User: The target is a YwqK family toxin-antitoxin system antitoxin from Sulfurimonas sp.

Target sequence: MNKKNIISSYPSKNIQIETYQEGDTLVTKFYYDTKNAYVKELTKEKDGTKDVKHFNVDGVLSKQEFFVDGKRHGIETRYLVSKAEKTVKSTKTYHEGKLHGECITYNALGGIIKQEFFVHGKREEKES

Starting minibinder: QSKEERKRRRARYLFELFSESMAEQGNPLTPEQRKELEKLVKKGDLEPMLQYMAKIIEEQEEKARQ

Predicted structure:
């Protein structure tokens, strides 16, 4: 039985933040202040790694990001918020809190409109 | 002792969420409440900490009804 713990409530009495354990994973849910308790942010933490998903008011995934030891790590993905399909709007790659790797921006049809590369937080310039 | 470090890290995380939320609502933790919660955070025992936080929430809700 996963015991749910309320961390915070809105003035409306709707739950704002709750947490529970699921095996070795700590799950924390942040809600919009709505009667249907739509999730705004879902955080799953295990072994010092956090997987954070963000949703709009309609329950559509808008962003996913990762943290290791409190610092941004791995690929942050932003989505076009629509009712139908997960369409990637942009990605950013992080290592130890800094941009490190490819950062790509897409148009609504999935085409690349900008592609940058970072090393230790500094944009790499193309030379030729 | 990664299990004990995990418990303390999680206790600190939840405490900071709670503390910030209470302050945002205009009900910052009293010095006495903060002292007790900090002691529980250092122990890393989540259940006593969460129970005390629930007690604080219930007390605030009771005041709001008056």
């Amino acid at each position: 039985m996963n015991k749910k713990n309320i961390i915070s409530s809105y003035p409306s009495k709707n739950i704002q933040i709750e947490t529970y354990q699921e095996g070795d994973t700590l799950v924390t849910k942040f809600y919009y202040d709505t009667k249907n308790a739509y999730v705004k942010e879902l955080t799953k933490e295990k072994d010092g790694t956090k997987d954070v998903k963000h949703f709009n008011v309609d329950g559509v995934l808008s962003k996913q990001e990762f943290f290791v030891d409190g610092k941004r790590h791995g690929i942050e993905t932003r989505y076009l918020v629509s009712k139908a399909e997960k369409t990637v709007k942009s990605t950013k790659t992080y290592h130890e809190g800094k941009l490190h790797g490819e950062c790509i921006t897409y148009n609504a049809l999935g085409g690349i409109i900008k592609q940058e590369f970072f090393v230790h937080g500094k944009r790499e310039e193309k030379e030729s | 002792q990664s299990k004990e470090e995990r418990k303390r890290r999680r206790a600190r995380y939840l405490f900071e969420l709670f503390s910030e939320s209470m302050a945002e609502q205009g009900n910052p933790l009293t010095p006495e409440q903060r002292k007790e919660l900090e002691k529980l955070v250092k122990k890393g025992d989540l259940e006593p900490m969460l129970q005390y936080m629930a007690k604080i929430i219930e007390e605030q809700e009771e005041k709001a009804r008056q």

Reply: All structures and binding effects here come from computational prediction, not from laboratory measurement.

User: The first round is R10Y. Binder R10, in helix 1, forms a salt bridge with target E45, hydrogen-bonds to the D24 and E45 backbones, and rests against L26. Does the swap make the predicted association less stable?

Reply: Yes, far less stable, and the complex has no reliable pose. Tyrosine lacks arginine's charge and multiple hydrogen-bond donors, which this acidic site probably needs. The starting design remains the incumbent.

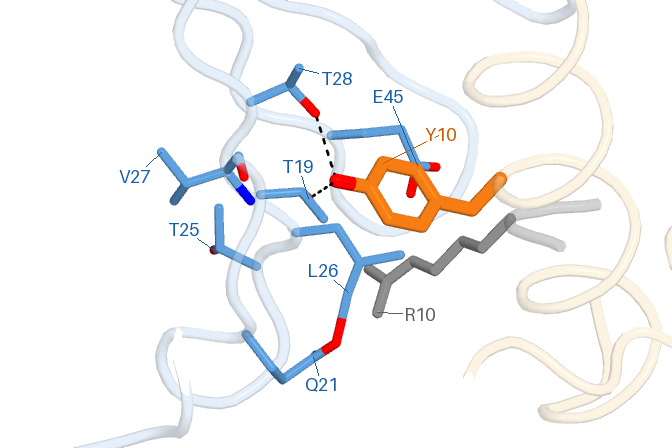
R10Y near target L26 and E45, with the old side chain gray, the new one orange and target residues blue. Only one of the repeated predictions is pictured each time, with dashes for its possible hydrogen bonds; the description keeps to bonds found in a majority of the models.

User: Binder Q1 has no steady contact, while Q25 hydrogen-bonds to target S8 and the S9 backbone. Does Q1M/Q25N weaken predicted binding?

Reply: No, it strengthens it, and both swaps carry forward. M1 lies against target D69, and N25 keeps only the S9 bond. Binder R6 gains contacts with target D47 and G48, while R9 loses its salt bridge to E45. The added grip near the binder's N-terminus may help, but the swaps' contributions cannot be separated.

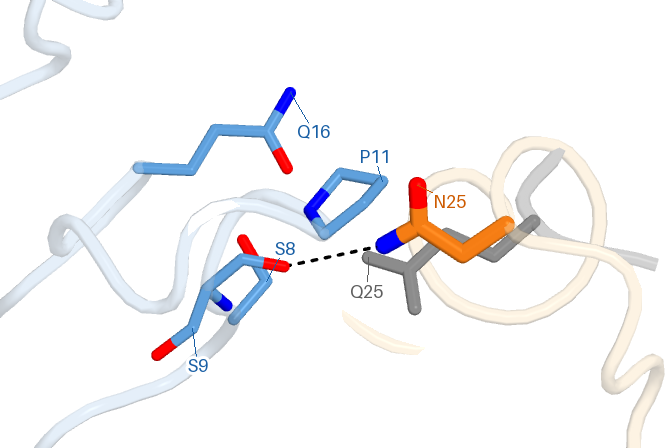
Q25N beside target S8, S9, P11 and Q16.

User: Binder I57, in helix 3, grazes target I6 and I7. Any predicted binding penalty from I57D?

Reply: Yes, a large one, even though D57 meets target S8 and hydrogen-bonds to the S9 backbone. Moving a carboxylate out of water and next to a hydrophobic patch probably costs more than the bond repays.

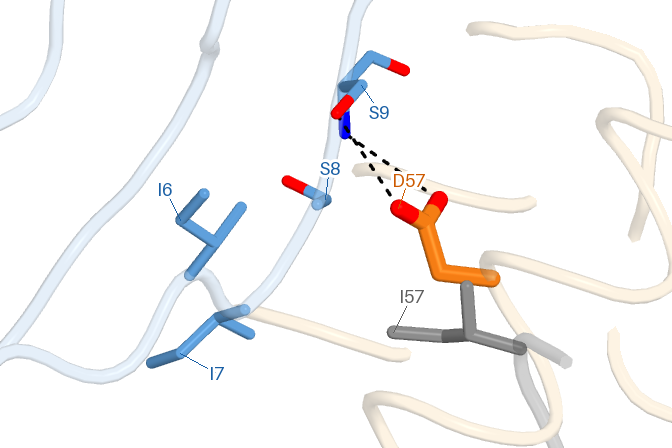
I57D beside target I6, I7, S8 and S9.

User: Binder Y13 lightly touches target T28, F30, T43 and K50. Y13E: keep or toss, going by predicted binding?

Reply: Toss; it worsens greatly. E13 forms a salt bridge with target K50 but sits close to the like-charged E45, and binder L14 loses its packing on T19 and L26. Repulsion and the missing ring may both contribute.

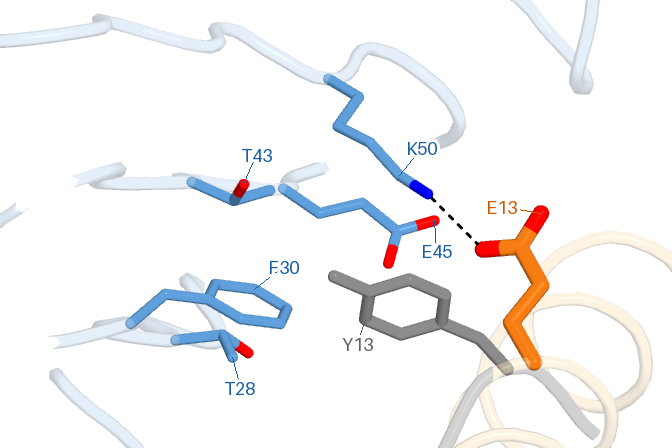
Y13E among target T28, F30, T43, E45 and K50.

User: Y13E/I57D replaces both of those lightly touching residues together. Is this variant predicted to bind more strongly than the incumbent?

Reply: No, it appears to bind more weakly. E13 again sits between target K50 and E45, D57 contacts I7 through S9, and binder R10 loses its bond to the D24 backbone. The contacts don't explain why the drop is smaller than with either swap alone.

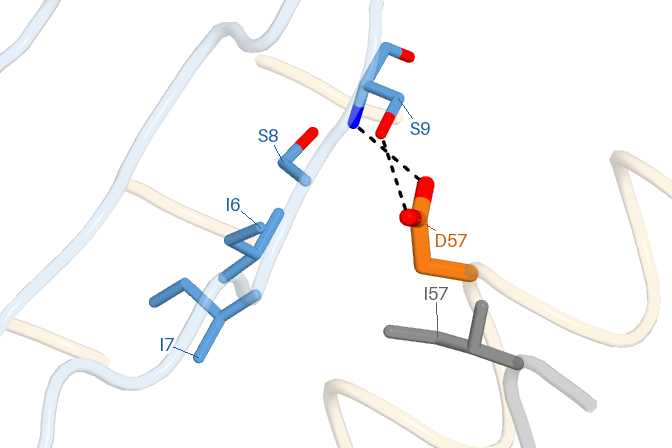
I57D with target residues I6 through S9.

User: Binder L17 packs against target F30, and L46, in helix 3, skims Q21 and L26. Does L17V/L46I make the modelled association less stable?

Reply: No, it becomes more stable, giving a new incumbent. V17 touches target I17 as well as F30, I46 settles against Q21, and binder Y13 now leans on K50. These branched hydrophobic side chains may fit the target's strands more snugly, though neither is tried alone.

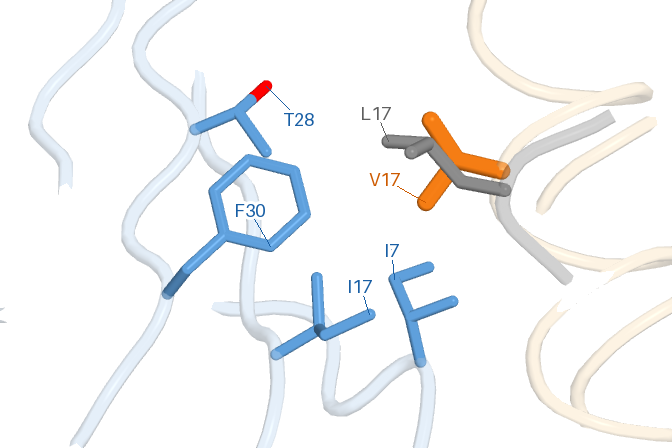
L17V near target I7, I17, T28 and F30.

User: Binder R10 still holds target D24, L26 and E45, while S21 just brushes I7, S8 and I17. Does R10S/S21A weaken predicted binding?

Reply: Yes, severely, and no dependable pose emerges. Serine has neither the reach nor the charge for E45, making R10S the likelier cause, though this round cannot isolate it.

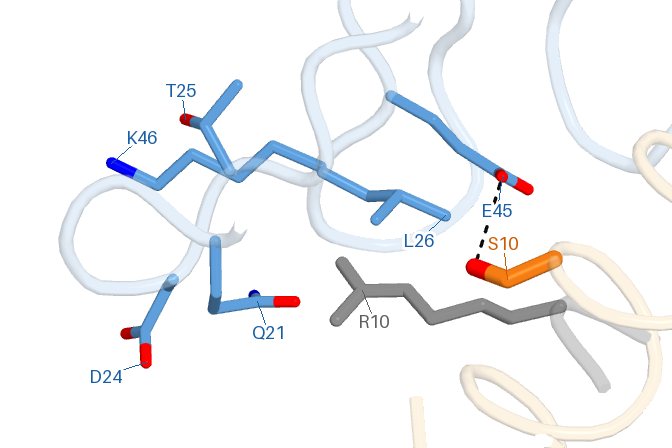
R10S near target D24, L26 and E45.

User: Binder R6 forms a salt bridge with target D69, bonds to the D47 backbone and lies along D47 and G48. Y13 rests on target K50. Any predicted penalty from R6H/Y13Q?

Reply: Yes, a heavy one, with the binder's placement left uncertain. Histidine is shorter and mostly neutral, so it probably suits those acidic loops poorly, and glutamine lacks tyrosine's flat face. Either loss could be responsible.

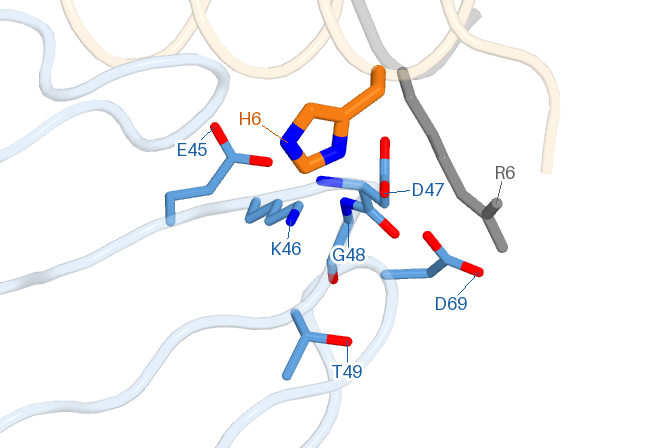
R6H laid onto the earlier design's pose, near target D47, G48 and D69.

User: R10K/L50A changes the binder arginine at target E45 and the helix 3 leucine against target N5. Keep or toss, by the predictions?

Reply: Toss; binding worsens sharply and the model finds no convincing arrangement. Lysine keeps the charge but may not reproduce arginine's hydrogen-bond network. Alanine also removes packing bulk, so lysine alone cannot be blamed.

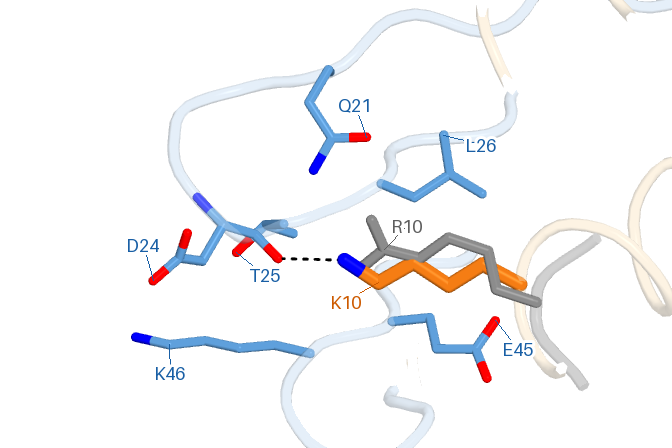
R10K near target D24, L26 and E45.

User: Binder Y13 lies against target K50, and N25 here only grazes S8, S9 and Q16. Is Y13T/N25K predicted to bind more strongly?

Reply: No, it appears far weaker, without a trustworthy pose. Threonine may be too small to replace the ring, and lysine may fit poorly where an amide sat. Their effects are entangled.

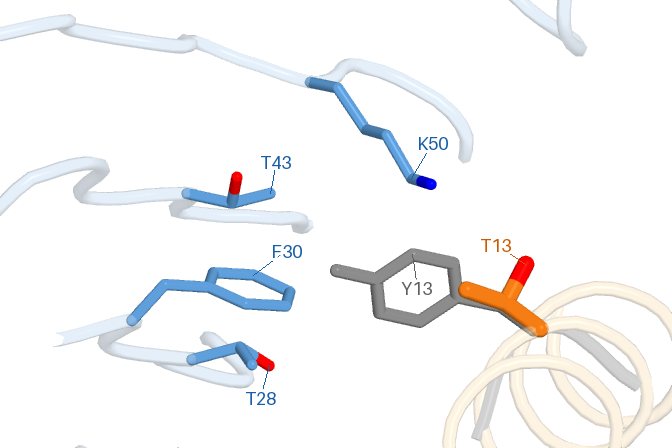
Y13T laid onto the earlier design's pose, near target T28, F30, T43 and K50.

User: Binder M22, in helix 1, makes no lasting target contact. Does M22Q make the computed association less stable?

Reply: No, it becomes more stable, and Q22 joins the incumbent. It hydrogen-bonds to the backbone of target I7. Glutamine has about methionine's reach but ends in an amide, which probably lets it satisfy an exposed backbone group on that strand.

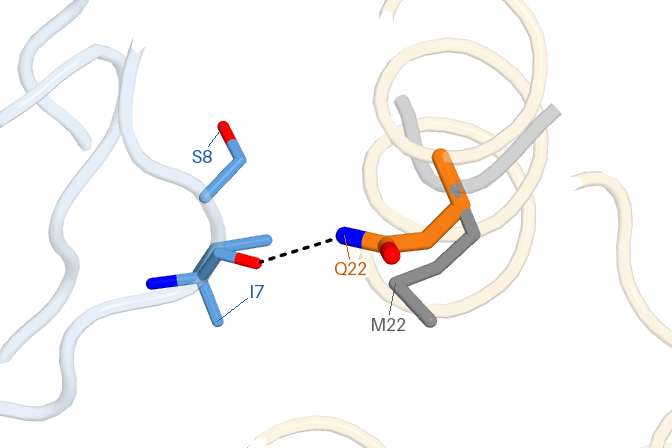
M22Q beside target I7 and S8.

User: Binder Y13 still packs against target K50, and R65, late in helix 3, has no steady contact. Does Y13E/R65K weaken predicted binding?

Reply: Yes, greatly, and the pose becomes unreliable. Y13E is the likelier cause, since it is already costly alone, while R65K is a conservative swap outside the interface.

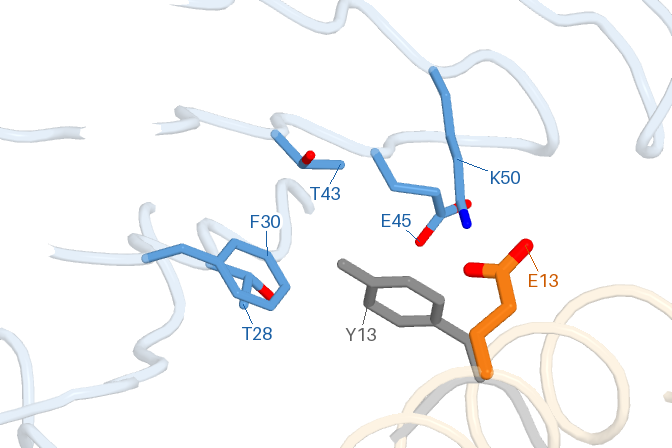
Y13E laid onto the earlier design's pose, near target F30, E45 and K50.

User: Binder Q51 makes no steady contact, and I57 now packs against target I7. Any predicted penalty from Q51T/I57D?

Reply: Yes, a large one. T51 stays out of contact, while D57 meets target S8 and hydrogen-bonds to S9. Binder M1 loses its packing on D69, and R6 its packing on D47 and G48. The new polar contacts apparently fail to offset the lost packing.

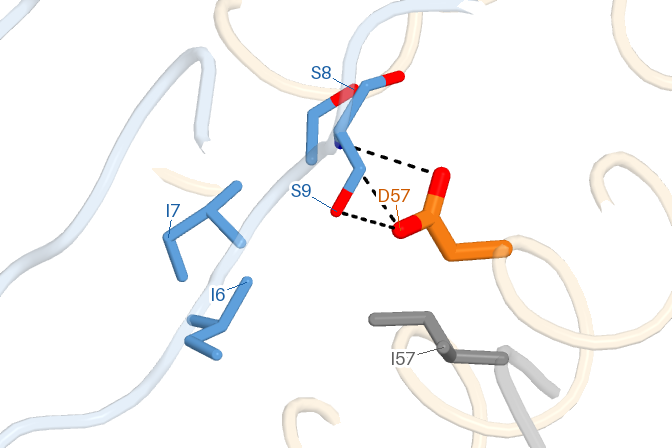
I57D against target I6, I7, S8 and S9.

User: Binder I46 now only skims target Q21 and L26, and Q60 has no lasting contact. I46L/Q60N: keep or toss, on predicted binding?

Reply: Toss; it worsens greatly. Neither new residue holds the target steadily. Binder M1 and R6 lose the same packing as in the previous round, although R6 gains a salt bridge with target D47. The binder may shift slightly, but local contacts don't explain so large a drop.

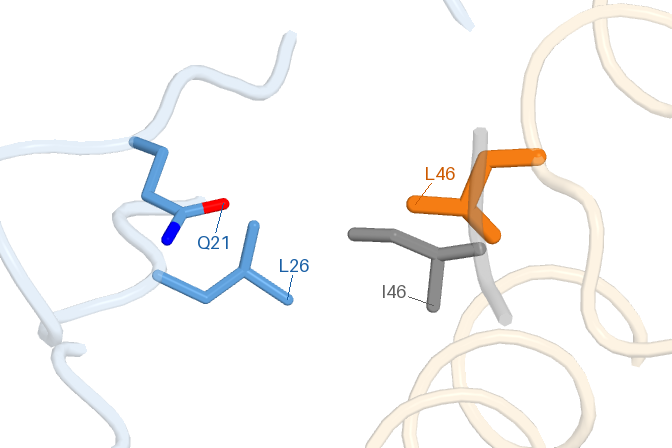
I46L near target Q21 and L26.

User: Is I57D alone, replacing this incumbent's isoleucine against target I7, predicted to bind more strongly?

Reply: No, it appears much weaker. D57 hardly reaches target S8 and S9, and binder M1 and R6 again lose packing. Aspartate fares badly here with or without hydrogen bonds, suggesting that the position needs a nonpolar side chain.

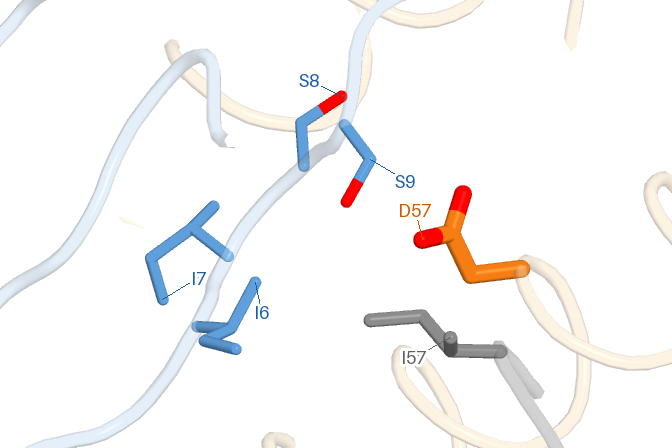
I57D alongside target residues I6 through S9.

User: Binder S21 lightly touches target I7, S8, Q16 and I17. Does S21A make the predicted association less stable?

Reply: No, stability is about the same, and the incumbent keeps its serine. A21 still brushes target S8, Q16 and I17, so the hydroxyl seems dispensable. That also points to R10S as the costly half of R10S/S21A.

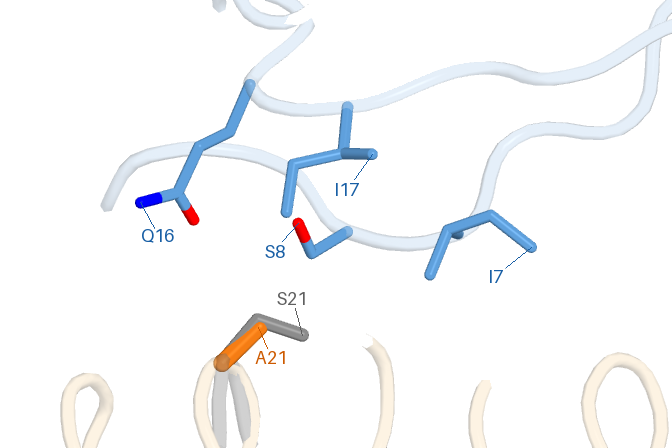
S21A near target I7, S8, Q16 and I17.

User: In this incumbent, binder N25 hydrogen-bonds to target Q16 and the S9 backbone. Does N25D weaken predicted binding?

Reply: Yes, drastically, leaving no well-defined pose. Aspartate has nearly the same shape, but it adds a charge and cannot donate hydrogen bonds, so the neutral amide probably matters.

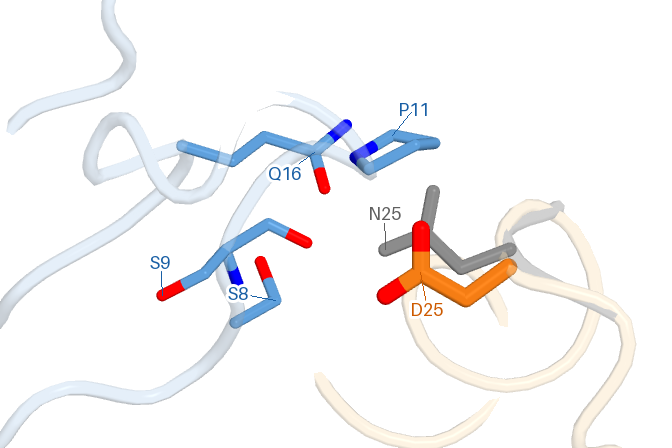
N25D laid onto the earlier design's pose, near target S8, S9, P11 and Q16.

User: Which design is best overall?

Reply: The one carrying Q1M/L17V/M22Q/Q25N/L46I. It is predicted to bind far better than the start, with a confidently modelled interface.

Final sequence: MSKEERKRRRARYLFEVFSESQAENGNPLTPEQRKELEKLVKKGDIEPMLQYMAKIIEEQEEKARQ

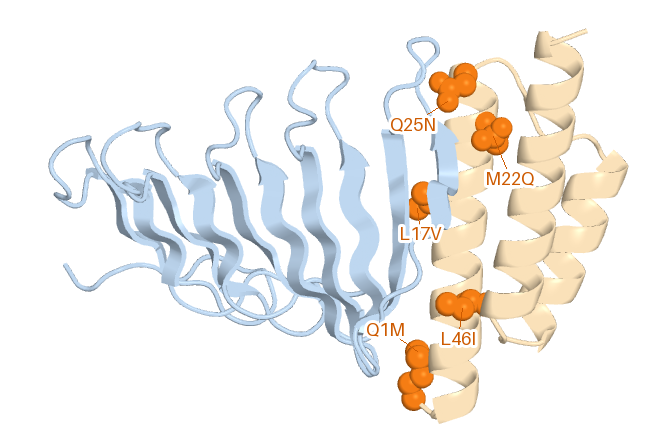
The whole final complex, with the target pale blue, the binder pale orange and side chains that differ from the start as orange spheres.

User: What does this target want from a binder?

Reply: The predictions favor arginines on helix 1 facing the target's acidic residues: R10 at E45 and D24, and, less directly shown, R6 at D47 and D69. They favor an aromatic Y13 against target K50, then hydrophobic packing from binder L14 on T19 and L26, V17 on I17 and F30, and F18 and I57 on I7. Neutral amides at binder positions 22 and 25 supply hydrogen bonds to the target's I7 and S9 backbones.

Binder M1 and I46 have support only from paired swaps, and position 21 accepts serine or alanine. Binder E47 pairs with target K3 and L50 rests on N5, though neither is tested alone.

The predictions argue against replacing R10 and against acidic side chains at binder positions 13, 25 and 57, even where these offer a new salt bridge or hydrogen bond.